Substitutions in a nanobody against Terriglobus PqqD

The target is coenzyme PQQ synthesis protein D (PqqD) from Terriglobus.

Target sequence: MLKNMAIEIRGDSVIRRAEGWLSAWVGEELVMMSADTGTCISLSPTGGRTWELLETPRQLDSLVDELVHEYGATDDEVRTDVLTFLERLQKEGGITVGESTAA

Starting nanobody, numbered sequentially along the chain: QVQLVESGGGLVQAGGSLRLSCAASGRTSSIYVVGWFRQAPGKEREIVGAIRWSDGSTYYADSVRGRVTISRDYAQNTVYLQMNSLKPEDTAVYYCAAQGPFGIVDYADEEQYVYWGQGTQVTVSS

Backbone model:
Amino acid sequence: MLKNMAIEIRGDSVIRRAEGWLSAWVGEELVMMSADTGTCISLSPTGGRTWELLETPRQLDSLVDELVHEYGATDDEVRTDVLTFLERLQKEGGITVGESTAA
Amino acid sequence: QVQLVESGGGLVQAGGSLRLSCAASGRTSSIYVVGWFRQAPGKEREIVGAIRWSDGSTYYADSVRGRVTISRDYAQNTVYLQMNSLKPEDTAVYYCAAQGPFGIVDYADEEQYVYWGQGTQVTVSS
Repeated sequence: MLKNMAIEIRGDSVIRRAEGWLSAWVGEELVMMSADTGTCISLSPTGGRTWELLETPRQLDSLVDELVHEYGATDDEVRTDVLTFLERLQKEGGITVGESTAA
Repeated sequence: QVQLVESGGGLVQAGGSLRLSCAASGRTSSIYVVGWFRQAPGKEREIVGAIRWSDGSTYYADSVRGRVTISRDYAQNTVYLQMNSLKPEDTAVYYCAAQGPFGIVDYADEEQYVYWGQGTQVTVSS
């Protein structure tokens, strides 16, 4: 089946912040605001931490490994939650997903 | 792995008050936000309000602002919905729901709530 809107997020997919978002912590939530669309998104503490880790582009596997280390949950639990979150953030235009350059 | 059980529903006269309870059990560390929703006969389910588990910050729908209060008892893992000045249009099934710890926070967006109770009926007689 052909993909027609966004690249599927795989373990080796490279995740990066989209341009044009400002962000700041407001209490325990990270608030993002798009200059282009005016969209305002609030992220949970772990969602906000995920955004911080994406200051540099990361493969999904690397991102999950870091979050598992920081929060002590199982890989499967974190991976599921992160994928759901990233898919929603991609729909809002907050991140882009690229293909791996690994050999 | 989180269970939510509502209680406190029933029949009340217009102008009266009622307090609903939502008891959380299981993996309660997976709760970030608890929300109250309601569904009147023939209508779409709608947000009433929500409370952030960690610090008790509250959010209310405009349609109920000033008439409801959401609070929590952290020690008992319980959230309350206090409703005052009840009107016949408040008649609905009231649901407790929870958002998990990862993601986008949108207190009114039903799709962000992953755990749901079975609901409790509130009937306001005129």

Every structure here is computed, and every effect on binding is a prediction drawn from those models, not a measurement.

The first variant carries V105S in the nanobody's CDR3. V105 lies against target residues E29, S42, L43 and S44, and its backbone hydrogen-bonds to that of S42. The variant is predicted to bind worse, so the starting nanobody remains the working design. Serine keeps the backbone bond and adds a hydrogen bond to E29, but packs only against S42. The new polar contact apparently cannot repay the lost packing.

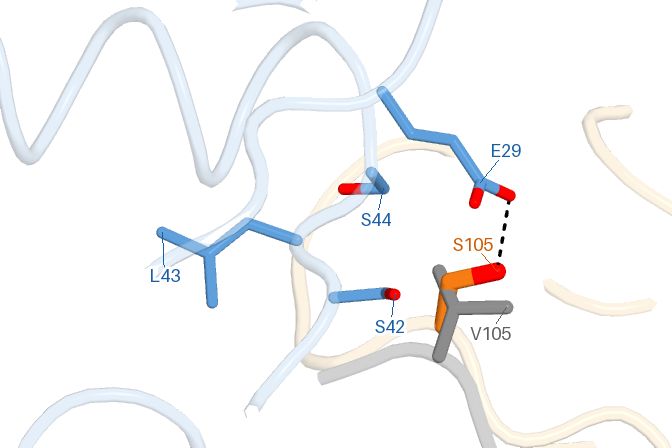
V105S, with the old side chain in gray, the new one in orange, and target residues E29, S42, L43 and S44 in blue. Here and below, any dashes link polar atoms that lie close in one sampled model; a bond that most other predictions lack is treated as absent in the text.

In CDR1, Y32G removes a tyrosine that hydrogen-bonds to target E29 and rests against E29, S44 and P45. Predicted binding is far worse. The model cannot place this variant reliably, so its contacts are unknown, but the ring and its hydroxyl probably help anchor the nanobody.

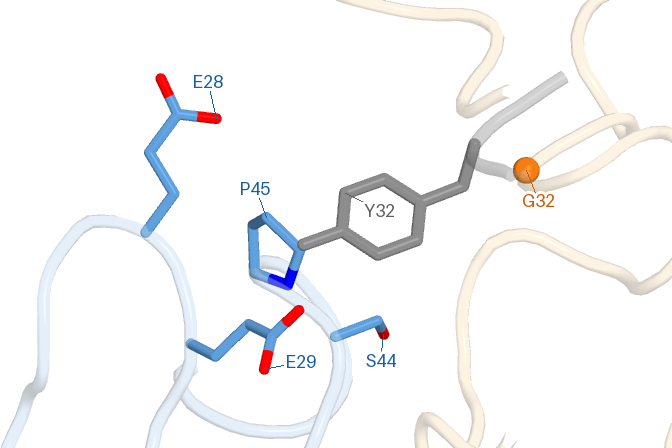
Y32G beside target residues E28, E29, S44 and P45.

S54K replaces a CDR2 serine that hydrogen-bonds to target E28. This variant is predicted to bind worse. Despite the acidic neighbor, lysine finds no stable partner, and binder Y32 loses its packing against target E29. Lysine may be too long to use a partner so close.

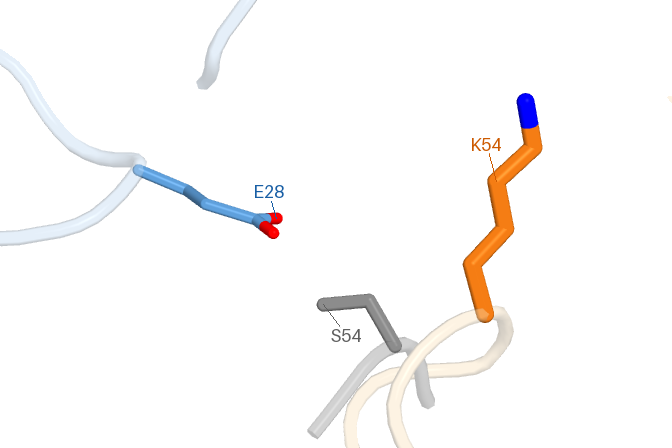
S54K with target residue E28.

Q112E alters a CDR3 glutamine that only grazes target R88. The variant is predicted to bind better and becomes the working design. Glutamate lies against R88 and forms a salt bridge with it, so the likely benefit is a complementary charge on a side chain of nearly unchanged shape. Binder Y32 also gains contact with target E28.

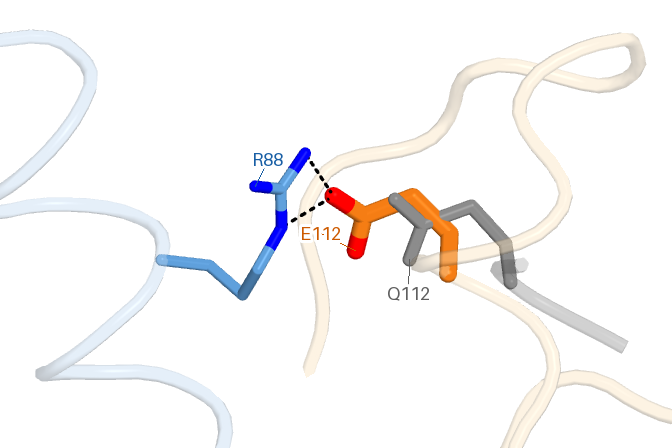
Q112E with target residue R88.

V105E exchanges the valine covering target E29 and S42 through S44 for glutamate. The result is predicted to bind far worse than the working design. The backbone bond to S42 survives, but the new carboxylate sits near E29, and binder Y32 loses its contacts with target E28 and E29. Charge repulsion probably disturbs the whole patch.

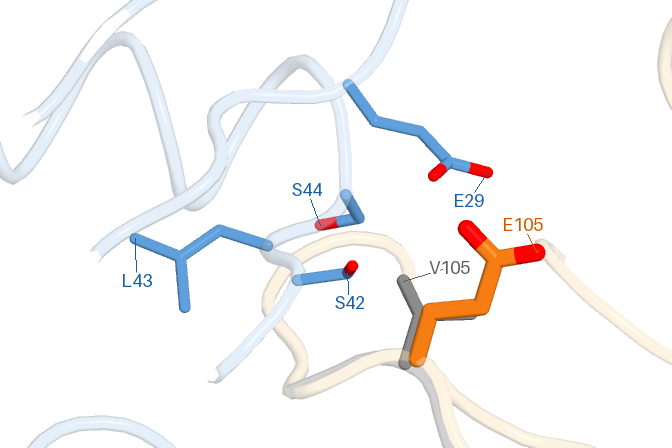
V105E among target residues E29, S42, L43 and S44.

S54T adds a methyl group to the serine that bonds to target E28. Predicted binding is about the same, and the working design keeps serine. Threonine makes the same hydrogen bond, suggesting that either short hydroxyl side chain serves here.

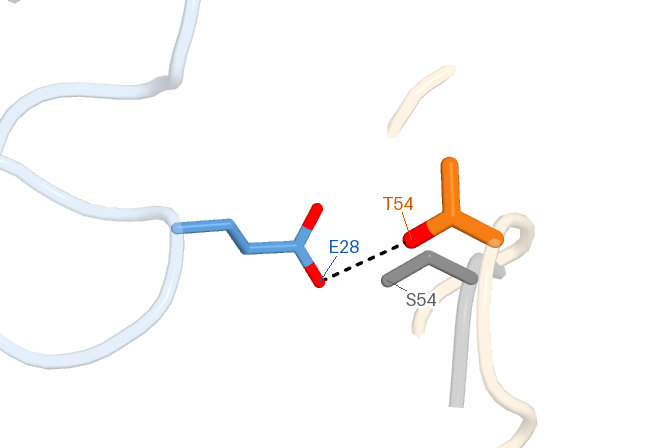
S54T next to target residue E28.

I104V shortens a CDR3 isoleucine nestled against I41 on a target strand and R88 and L89 on a target helix. The variant is predicted to bind worse. Valine retains I41 and R88 but touches F85 in place of L89. Binder F102 also loses a backbone hydrogen bond to target T46, and binder E111 its salt bridge to R88. A smaller side chain may make the loop settle differently.

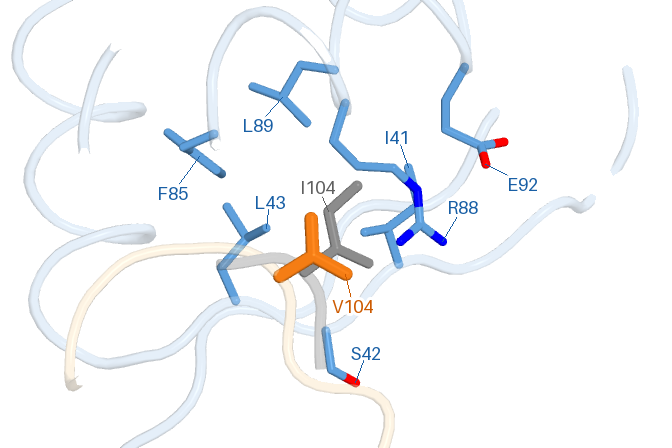
I104V amid target residues I41, S42, L43, F85, R88, L89 and E92.

R27N replaces a CDR1 arginine that lies along target E77 and forms a salt bridge with it. Binding is predicted to worsen. Asparagine hardly reaches E77, probably because it is short as well as uncharged, and binder Y32 loses contact with target E28.

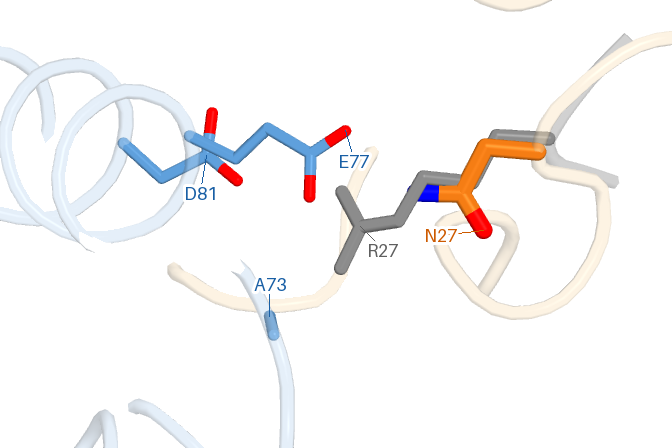
R27N with target residues A73, E77 and D81.

E112D takes one methylene from the glutamate that packs and pairs with target R88. This variant is predicted to bind worse. Aspartate preserves the salt bridge but not the packing, and binder Y32 again loses target E28. Reach seems to matter along with charge.

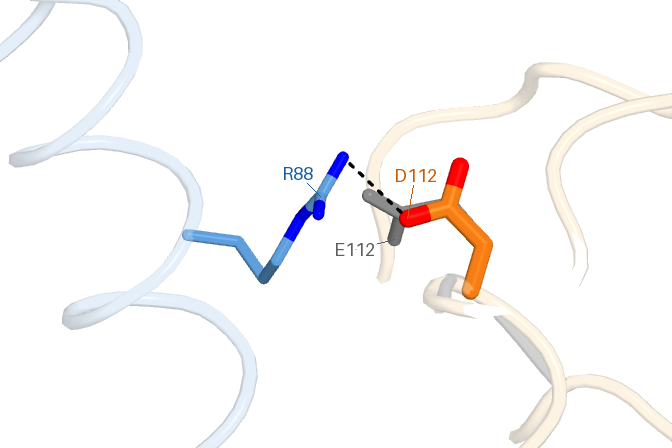
E112D beside target residue R88.

G103F puts an aromatic ring on a CDR3 glycine whose backbone hydrogen-bonds to target S44. The prediction is worse binding. The bonds persist, the phenylalanine rests on S44, and binder P101 gains contact with target D81, so the contacts do not explain the result. Perhaps the loop needs a backbone shape that glycine adopts more easily.

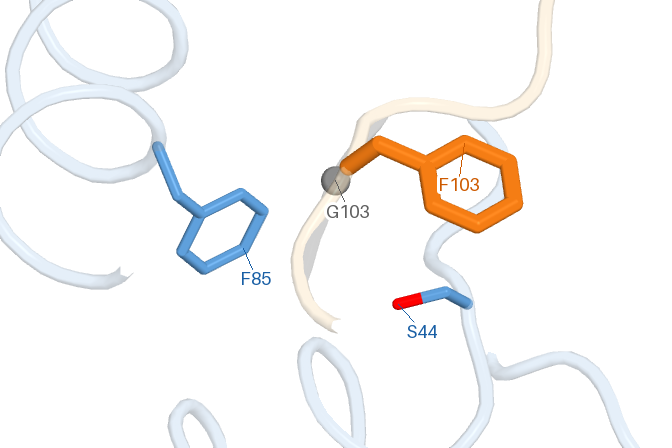
G103F with target residues S44 and F85.

E111L changes a CDR3 glutamate that, in the working design, leans on target R88 and forms salt bridges with R88 and K91. Predicted binding is essentially unchanged, and glutamate stays. Leucine makes only a backbone hydrogen bond to R88. The bridges may contribute little overall, as is common for ion pairs open to water.

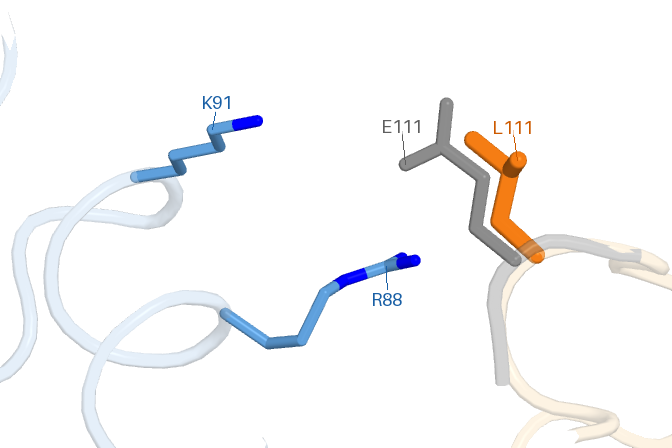
E111L near target residues R88 and K91.

I104M substitutes methionine for the isoleucine set against target I41, R88 and L89. The variant is predicted to bind worse. Methionine keeps those neighbors and reaches E92, yet, as with valine, the links from binder F102 to target T46 and from binder E111 to target R88 break. Isoleucine's particular shape may hold the surrounding loop in position.

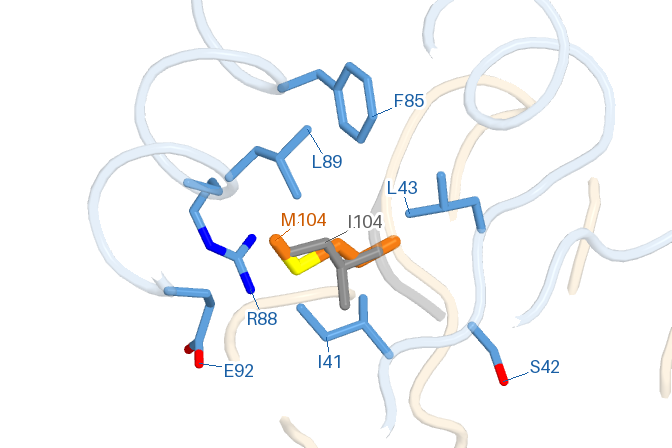
I104M amid target residues I41, S42, L43, F85, R88, L89 and E92.

P101R replaces a CDR3 proline that makes backbone hydrogen bonds with target S44 and T46. Predicted to bind better, this variant becomes the working design, with Q112E retained. Arginine makes the same bonds, while binder Y32 gains a hydrogen bond to target E28. No salt bridge appears at the new residue, so the cause is uncertain. A freer backbone or added positive charge near an acidic surface could contribute.

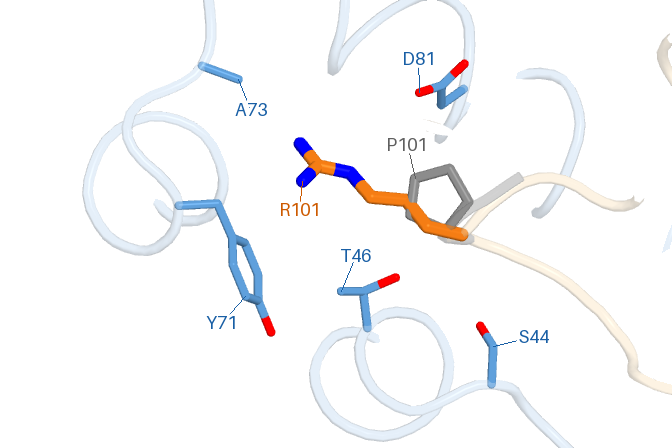
P101R with target residues S44, T46, Y71, A73 and D81.

V105D places aspartate where valine contacts target E29 and S42 through S44. Binding is predicted to be far worse. Aspartate keeps the backbone bond to S42 but brings negative charge close to E29, and binder Y32 loses its hold on target E28 and its packing against E29. The parallel with glutamate points to repulsion at either side-chain length.

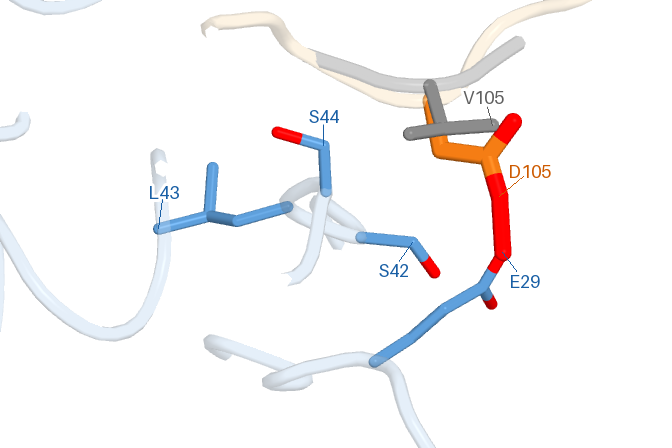
V105D among target residues E29, S42, L43 and S44.

R27H changes the arginine that now rests on target E77 and pairs with D81. The variant is predicted to bind about equally well, and arginine is kept. Histidine gives up the salt bridge but packs against E77 and hydrogen-bonds to it. Together with asparagine, this suggests that firm polar contact matters more here than a full charge.

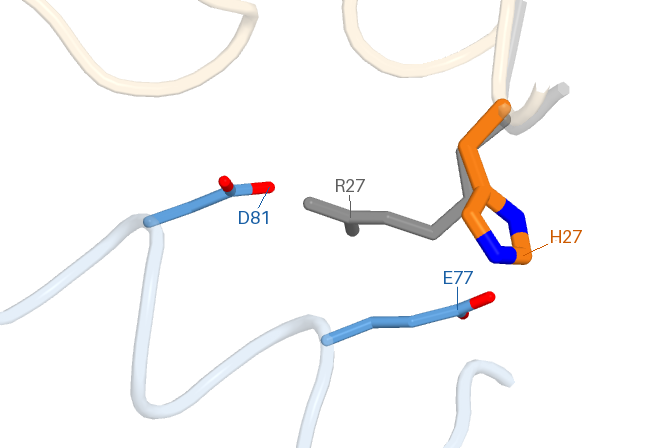
R27H beside target residues E77 and D81.

Y115R replaces a CDR3 tyrosine that just brushes target D81. Predicted binding stays about level, so the substitution is not carried forward. Arginine makes no lasting target contact, and binder R52 loses its packing against target E28. The position appears too peripheral to exploit the charge of D81.

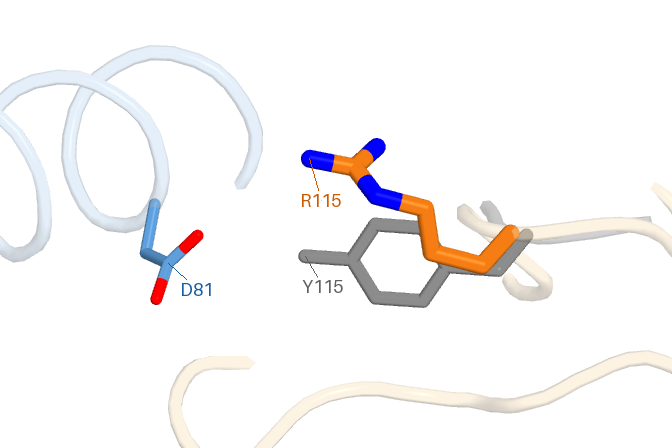
Y115R with target residue D81.

W53L exchanges a CDR2 tryptophan that has no consistent contact with the target. The variant is predicted to bind better and becomes the working design. Leucine has no consistent contact either, leaving the gain unexplained. An indirect effect on neighboring binder residues R52 and S54 is possible.

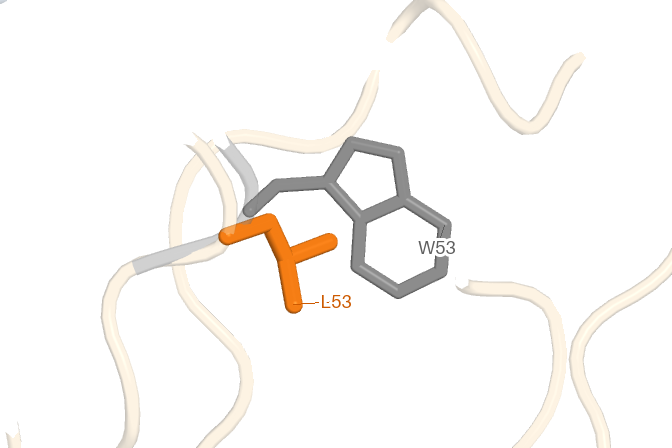
W53L, with no target residue near enough to be drawn.

The best design overall is W53L/P101R/Q112E. It is predicted to bind far better than the starting nanobody, and its interface is modeled with confidence.

Final sequence: QVQLVESGGGLVQAGGSLRLSCAASGRTSSIYVVGWFRQAPGKEREIVGAIRLSDGSTYYADSVRGRVTISRDYAQNTVYLQMNSLKPEDTAVYYCAAQGRFGIVDYADEEEYVYWGQGTQVTVSS

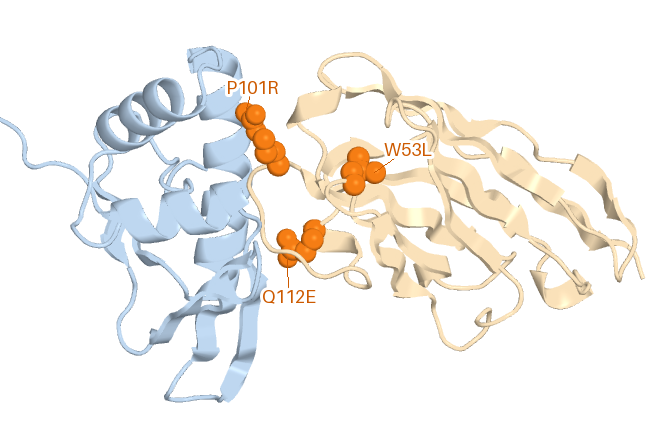
The whole final complex, with the target in pale blue, the nanobody in pale orange, and side chains that differ from the start as orange spheres.

Against PqqD, the predictions favor an interface built around binder residues 101 to 105, whose backbone hydrogen-bonds to target S42, S44 and T46. In this stretch they prefer arginine over proline at 101, glycine at 103, and the branched hydrophobic side chains of isoleucine at 104 and valine at 105. Binder F102, never varied, fits against target T46, L67, D81, V82 and F85.

Around this core, the target's acidic E28 and E29 are met by the binder's aromatic Y32, positive R52 and a short hydroxyl side chain at 54. Target E77 is suited by arginine or histidine at binder position 27, and target R88 by glutamate at 112. Leucine is favored over tryptophan at 53, while 111 and 115 tolerate the substitutions tried. The predictions argue against shortening the side chains at 104 and 112, asparagine at 27, lysine at 54 and bulk at 103, and most strongly against stripping the side chain from Y32 or placing a negative charge at 105, beside target E29.